Side-chain swaps in a minibinder against a putative gamma-glutamylcyclotransferase

Our target is a putative gamma-glutamylcyclotransferase, with this sequence: MNGLFVYGTLRFPEVVGALLGRVPPMEPARAAGWRVRALPGVVYPGMVPDPRATADGMLIVGLTPAESALLDEYEGDLYEPRVIALDGGRSGRAYVWKGPTEERDWDPEAFAERHLAAYAEGCRAWRGTYR

We start from this 72-residue minibinder: MSERETEEEKEERARKYARILLKLALKDKDEERAKRKARKMSRDDLERTYRFTKENLGEVYGELMKDILFNN

The predicted pose of the binder on its target:
């Protein structure tokens, strides 16, 4: 069973915990051949193919089918779930971005400093509709 | 026999609307699309969705939802 490779807002335990009500096991992971770009008008990123880049992220393991379905609904139709190769001979399921991007790379430290708390609170509110 | 929707079914639909509309507004930053969906909702669904949001998610999210549902 493949884990979920997360490179954007879900790489932060605060966001995963807000959406799921728990933090499943997460460990550092990398995906050669992928780049994490900023997106127009939103604070979350998109991962797109780029043979000269490597995406840094986390591998989440132990998601239940219900938790996976919840994350799919939260991420929405602008991402395409895809199994990708990860460093170390592993594979992971990832949300690949389907739309336009900005030319700049997404900065996870800037997101954590400027947006993480408010983003996680919004996720928690959204989870409150899920029963 | 008359086919009547139960109160529980109406409340579940309101929960689903709140989930859809809040994602559009909060994550996708697309309040216009949220308002377009709201324009297609029945009056009863609008009121139930507002009430659900305010009562379960609090005043801040209730006010956001009120704008989406009734200022469109």
């Amino acid at each position: 069973m493949n884990g979920l490779f997360v490179y954007g807002t879900l790489r932060f335990p605060e966001v995963v915990g807000a959406l799921l009500g728990r933090v499943p096991p997460m460990e550092p992971a990398r995906a050669a051949g992928w780049r994490v770009r900023a997106l127009p008008g939103v604070v979350y990123p998109g991962m797109v193919p780029d043979p000269r880049a490597t995406a840094d992220g986390m591998l989440i393991v132990g998601l239940t089918p219900a938790e996976s379905a919840l994350l799919d609904e939260y991420e929405g139709d602008l991402y395409e779930p895809r199994v990708i190769a990860l460093d170390g001979g592993r594979s992971g399921r990832a949300y690949v971005w389907k739309g336009p991007t900005e030319e700049r790379d997404w900065d996870p430290e800037a997101f954590a400093e400027r947006h993480l708390a408010a983003y996680a609170e919004g996720c928690r509110a959204w989870r409150g509709t899920y029963r | 026999m008359s086919e009547r929707e139960t109160e529980e079914e109406k409340e579940e639909r309101a929960r689903k609307y709140a989930r859809i509309l809040l994602k559009l507004a909060l994550k996708d930053k697309d309040e216009e699309r949220a308002k377009r969906k709201a324009r297609k909702m029945s009056r009863d669904d609008l009121e139930r969705t507002y009430r659900f949001t305010k009562e379960n998610l609090g005043e801040v999210y209730g006010e956001l939802m009120k704008d989406i549902l009734f200022n469109n």

All structures and binding effects here are computed predictions that experiments would have to confirm.

1. In our first trial, R19H is predicted to render the binder far less potent at binding the target. In the starting design, our template, R19 on helix 1 forms a salt bridge with the target's E73, makes backbone hydrogen bonds with W126 and T129, and touches Y130. Histidine, shorter and mostly neutral, probably cannot span that network, and the variant has no reliable placement on the target.

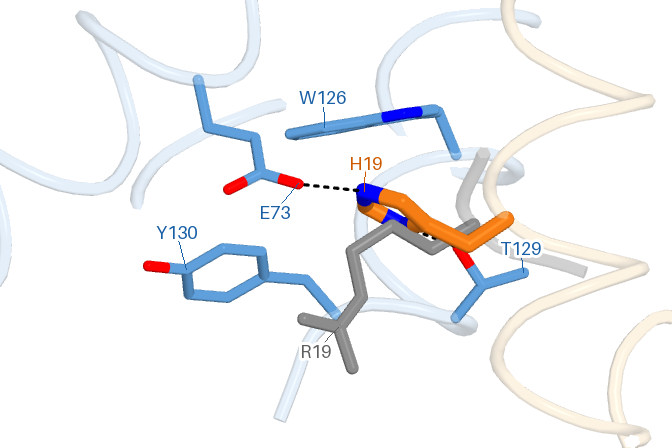
R19H is shown with the old side chain gray, the new one orange, and target residues E73, W126, T129 and Y130 blue. In every panel, a dashed line is a polar contact in that particular model; the description keeps to bonds found in a majority of the models.

2. Under D28N and Y61R together, predicted affinity goes down sharply. The template's loop residue D28 hydrogen-bonds to target Y44, while Y61 on helix 4 rests against target A125. The variant finds no clear binding mode, and we cannot tell which swap is responsible.

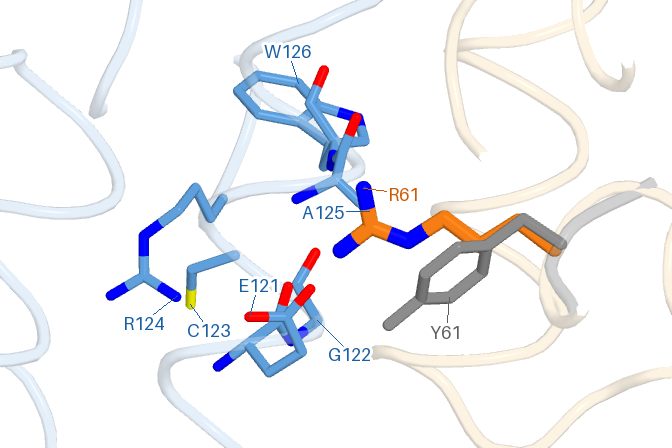
Y61R is laid onto the template's pose, beside target residues E121 through W126.

3. Carrying L57E, the binder forms a modelled interaction far weaker than the template's. L57 on helix 3 lies against the target's A125 and G128, which offer nothing to offset a carboxylate. That may be why the glutamate variant fails to dock convincingly.

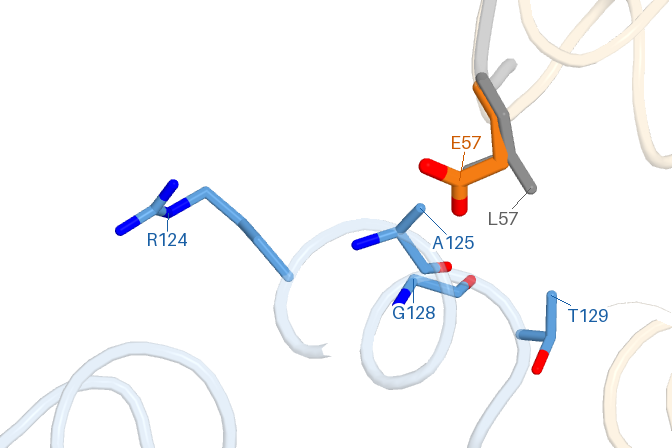
L57E appears with target residues R124, A125, G128 and T129.

4. The R19F and K27F swaps severely compromise predicted affinity, leaving the complex ill-defined. These helix 1 residues form salt bridges in the template, R19 with target E73 and K27 with target E75. Phenylalanine can make neither, so either loss could matter.

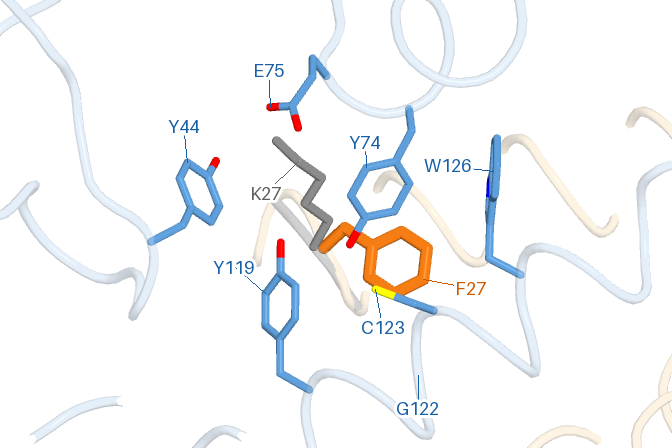
K27F is overlaid on the template's pose, with target residues including Y44, Y74 and E75.

5. R15L is expected to render the binder much less potent. R15 on helix 1 touches target T129 but sits near the like charge of target R131, so removing its charge looks attractive. Yet no dependable complex emerges, suggesting that arginine's reach or polarity outweighs the repulsion.

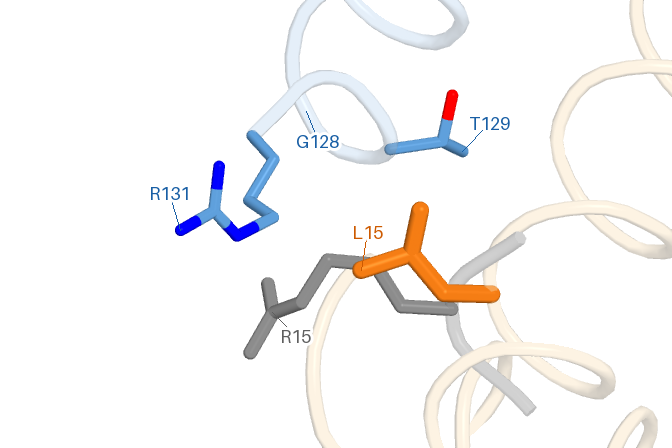
R15L is drawn beside target residues G128, T129 and R131.

6. Under L22Y, computed affinity falls steeply. L22 on helix 1 only grazes the target's W126 and T129. A larger ring might fill the gap, but the variant has no settled position, so perhaps tyrosine is the wrong shape for this space.

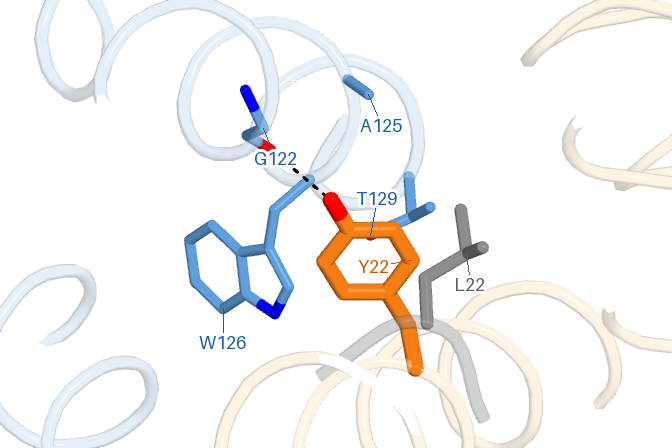
L22Y appears among target residues G122, A125, W126 and T129.

7. Carrying L22V, the binder is predicted to interact far more weakly than the template. Its placement is again uncertain. Valine has less reach toward target W126 and T129 and suits a helix less well, and since a larger residue also fares badly, leucine's particular shape seems to matter.

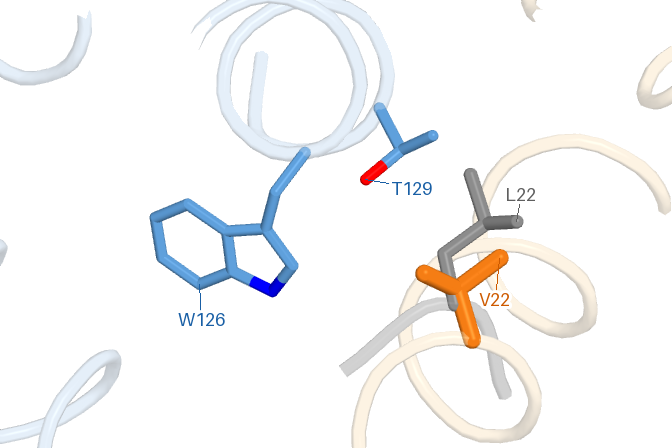
L22V is shown with target residues W126 and T129.

8. The S42T swap badly compromises modelled affinity. S42 sits in a binder loop with no lasting contact to the target, yet the variant cannot be placed reliably. The contacts do not explain this result.

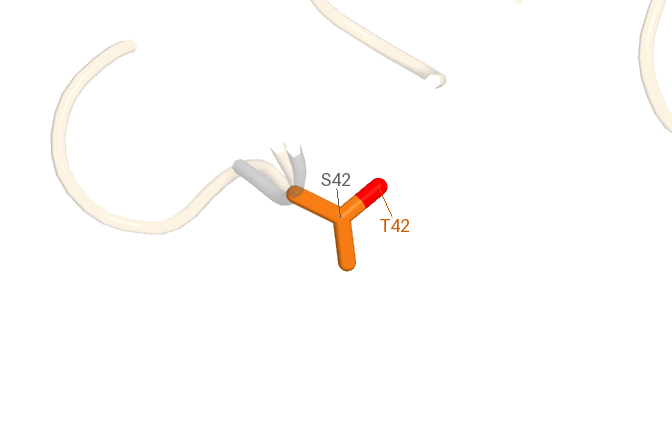
S42T is laid onto the template's pose, with no target residue near enough to draw.

9. F52L renders the binder far less potent in the prediction. F52 on helix 3 leans against target T129, and with leucine no clear arrangement remains. Both are hydrophobic, so the breadth of the ring may be what counts.

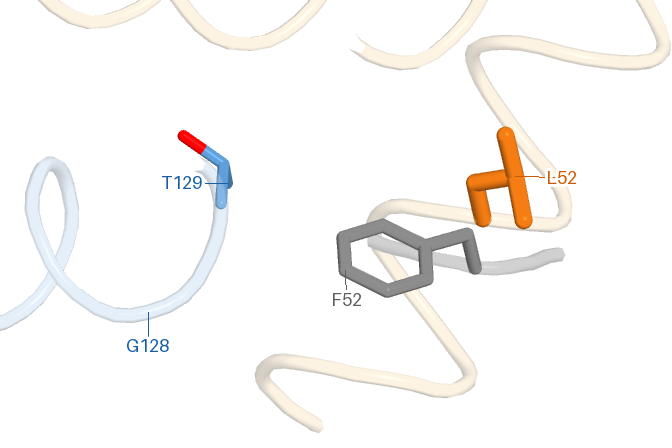
F52L is drawn with target residues G128 and T129.

10. Under L57N, expected affinity drops a long way, and the docking is unresolved. Asparagine is neutral, so charge alone cannot account for both losses at this position. More likely, target A125 and G128 favor a nonpolar partner.

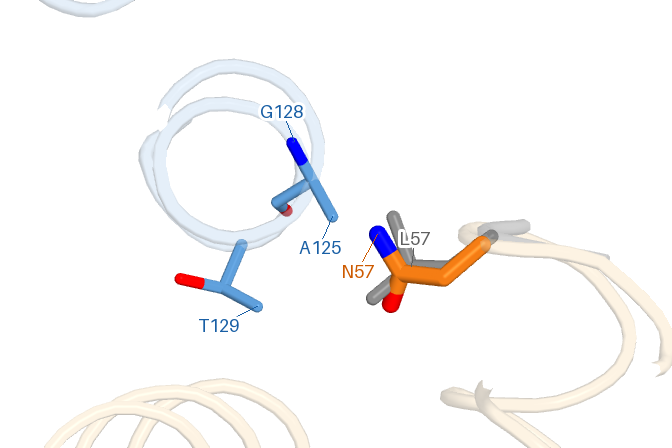
L57N is overlaid on the template's pose, near target residues A125, G128 and T129.

11. Carrying R19N, the binder forms a much weaker predicted interaction than the template, with no trustworthy bound structure. Like histidine and phenylalanine, asparagine lacks the long, positively charged arm that apparently ties target E73 to the region around W126 and T129.

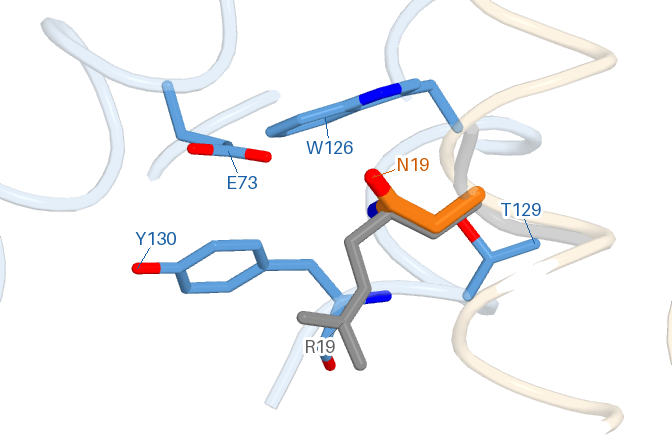
R19N appears with target residues E73, W126, T129 and Y130.

12. The K29P swap boosts predicted affinity. This loop position touches target V42 both before and after, so the contact changes lie elsewhere. Binder L22 settles against target A125 and W126, and binder K23 gains a hydrogen bond to the backbone of target E73. Meanwhile, R19 loses its hydrogen bond to the target's T129 backbone, and D28 its bond to target Y44. Proline restricts the backbone, and a stiffer loop may seat helix 1 better. This variant becomes the template.

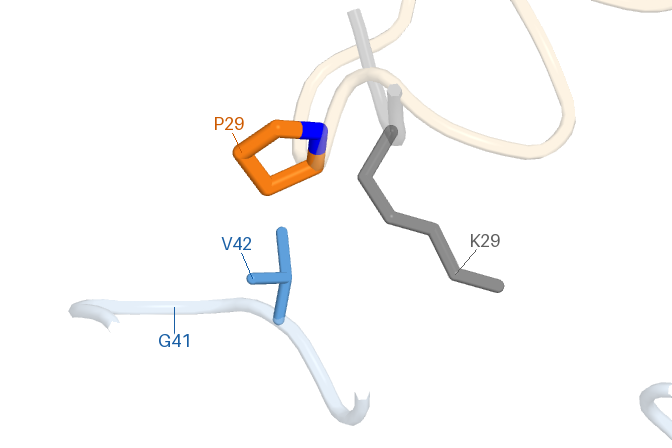
K29P is shown beside target residues G41 and V42.

13. K27L is predicted to render the binder far less potent than this new template. K27 forms a salt bridge with target E75, makes a backbone hydrogen bond with Y44, and lies along Y44, Y74 and L78. Leucine keeps Y74 but otherwise meets target Y119, G122, C123 and W126, while the contacts just gained by binder L22 and K23 disappear. The new packing seems a poor substitute for lysine's polar anchoring, so K27 stays.

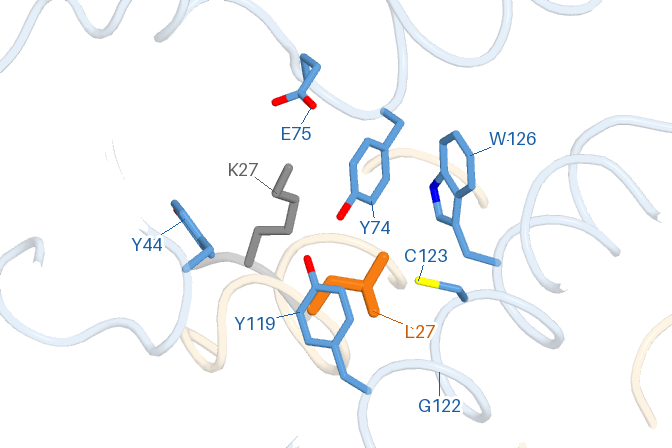
K27L is drawn with target residues including Y44, Y74, E75, Y119 and W126.

14. Under L26V, modelled affinity goes down heavily. L26 on helix 1 fits against target G122, where the absence of a side chain leaves the backbone exposed. Valine may be too short to reach it, and the variant shows no convincing binding mode.

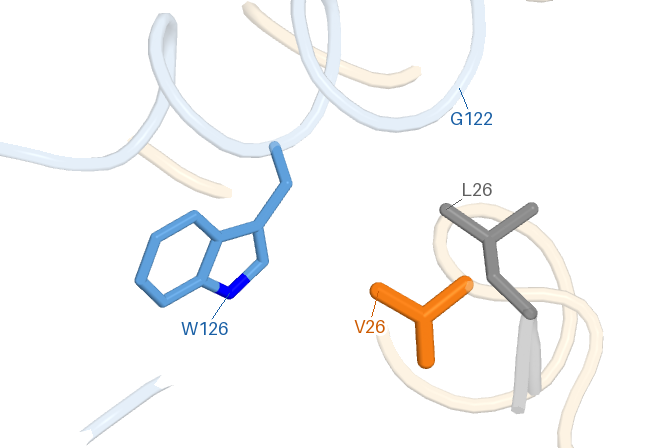
L26V is laid onto the template's pose, next to target residues G122 and W126.

15. Carrying V60K and K66E, the binder forms a computed interaction stronger than the template's. Neither helix 4 position has a persistent target contact beforehand. Now K60 forms a salt bridge with target E121, while E66 still has no regular partner on the target. The bridge is a plausible explanation, but this trial does not separate the swaps. Both go into the template.

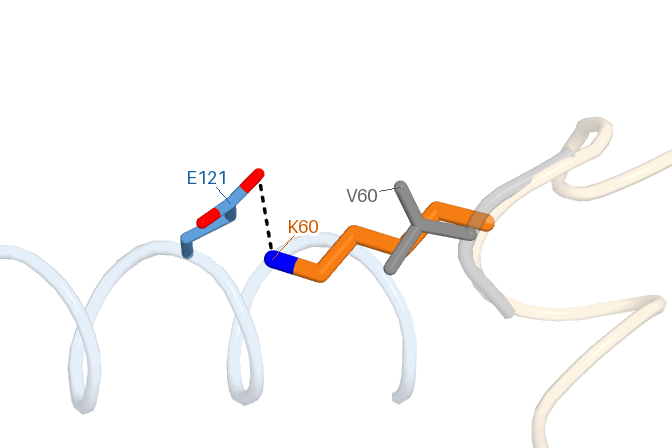
V60K appears with target residue E121.

16. The Y61F swap boosts expected affinity. On helix 4, tyrosine touches target A125, whereas phenylalanine also meets E121 and G122, and binder K60 now nestles against E121 too. Binder R19 gives up its packing with target E73, though their salt bridge remains, and K27 loses a hydrogen bond to the backbone of target Y74. Removing the hydroxyl probably lets the ring sit more snugly on the target helix. We keep this swap.

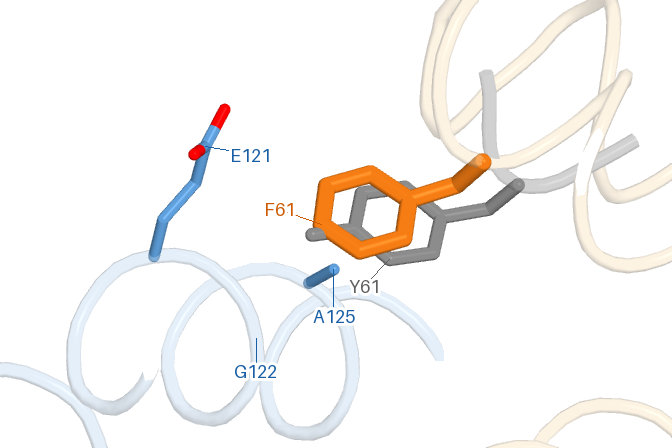
Y61F is shown with target residues E121, G122 and A125.

Our best design carries K29P, V60K, Y61F and K66E, and is predicted to bind far better than the starting one, through a confidently modelled interface. Here is its sequence: MSERETEEEKEERARKYARILLKLALKDPDEERAKRKARKMSRDDLERTYRFTKENLGEKFGELMEDILFNN

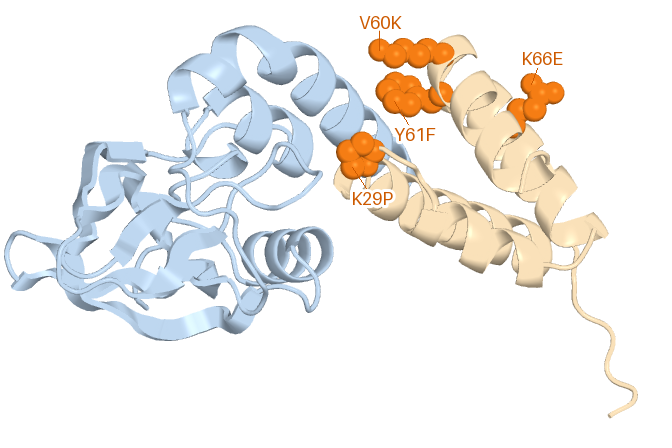
The whole final complex shows the target pale blue and the binder pale orange, with the side chains changed by K29P, V60K, Y61F and K66E as orange spheres.

So what does this target want from a binder? The predictions favor long, positive side chains facing its glutamates: binder R19 with target E73, K27 with E75, and K60 with E121, although K60 is tested only alongside E66. Binder K23 adds a hydrogen bond to the target's E73 backbone, and arginine is preferred to leucine at binder position 15 despite the like charge nearby.

Along the target helix bearing G122, A125, W126, G128 and T129, the predictions favor closely fitting nonpolar side chains: leucines at binder positions 22, 26 and 57, and phenylalanines at 52 and 61. They also favor proline at binder position 29, beside target G41 and V42. They argue against taking the charge from R15, R19 or K27, making position 57 polar, shrinking L26 or F52, and resizing L22 in either direction. They even favor leaving the binder's S42 alone, a reminder that a residue without lasting target contacts is not necessarily free to change.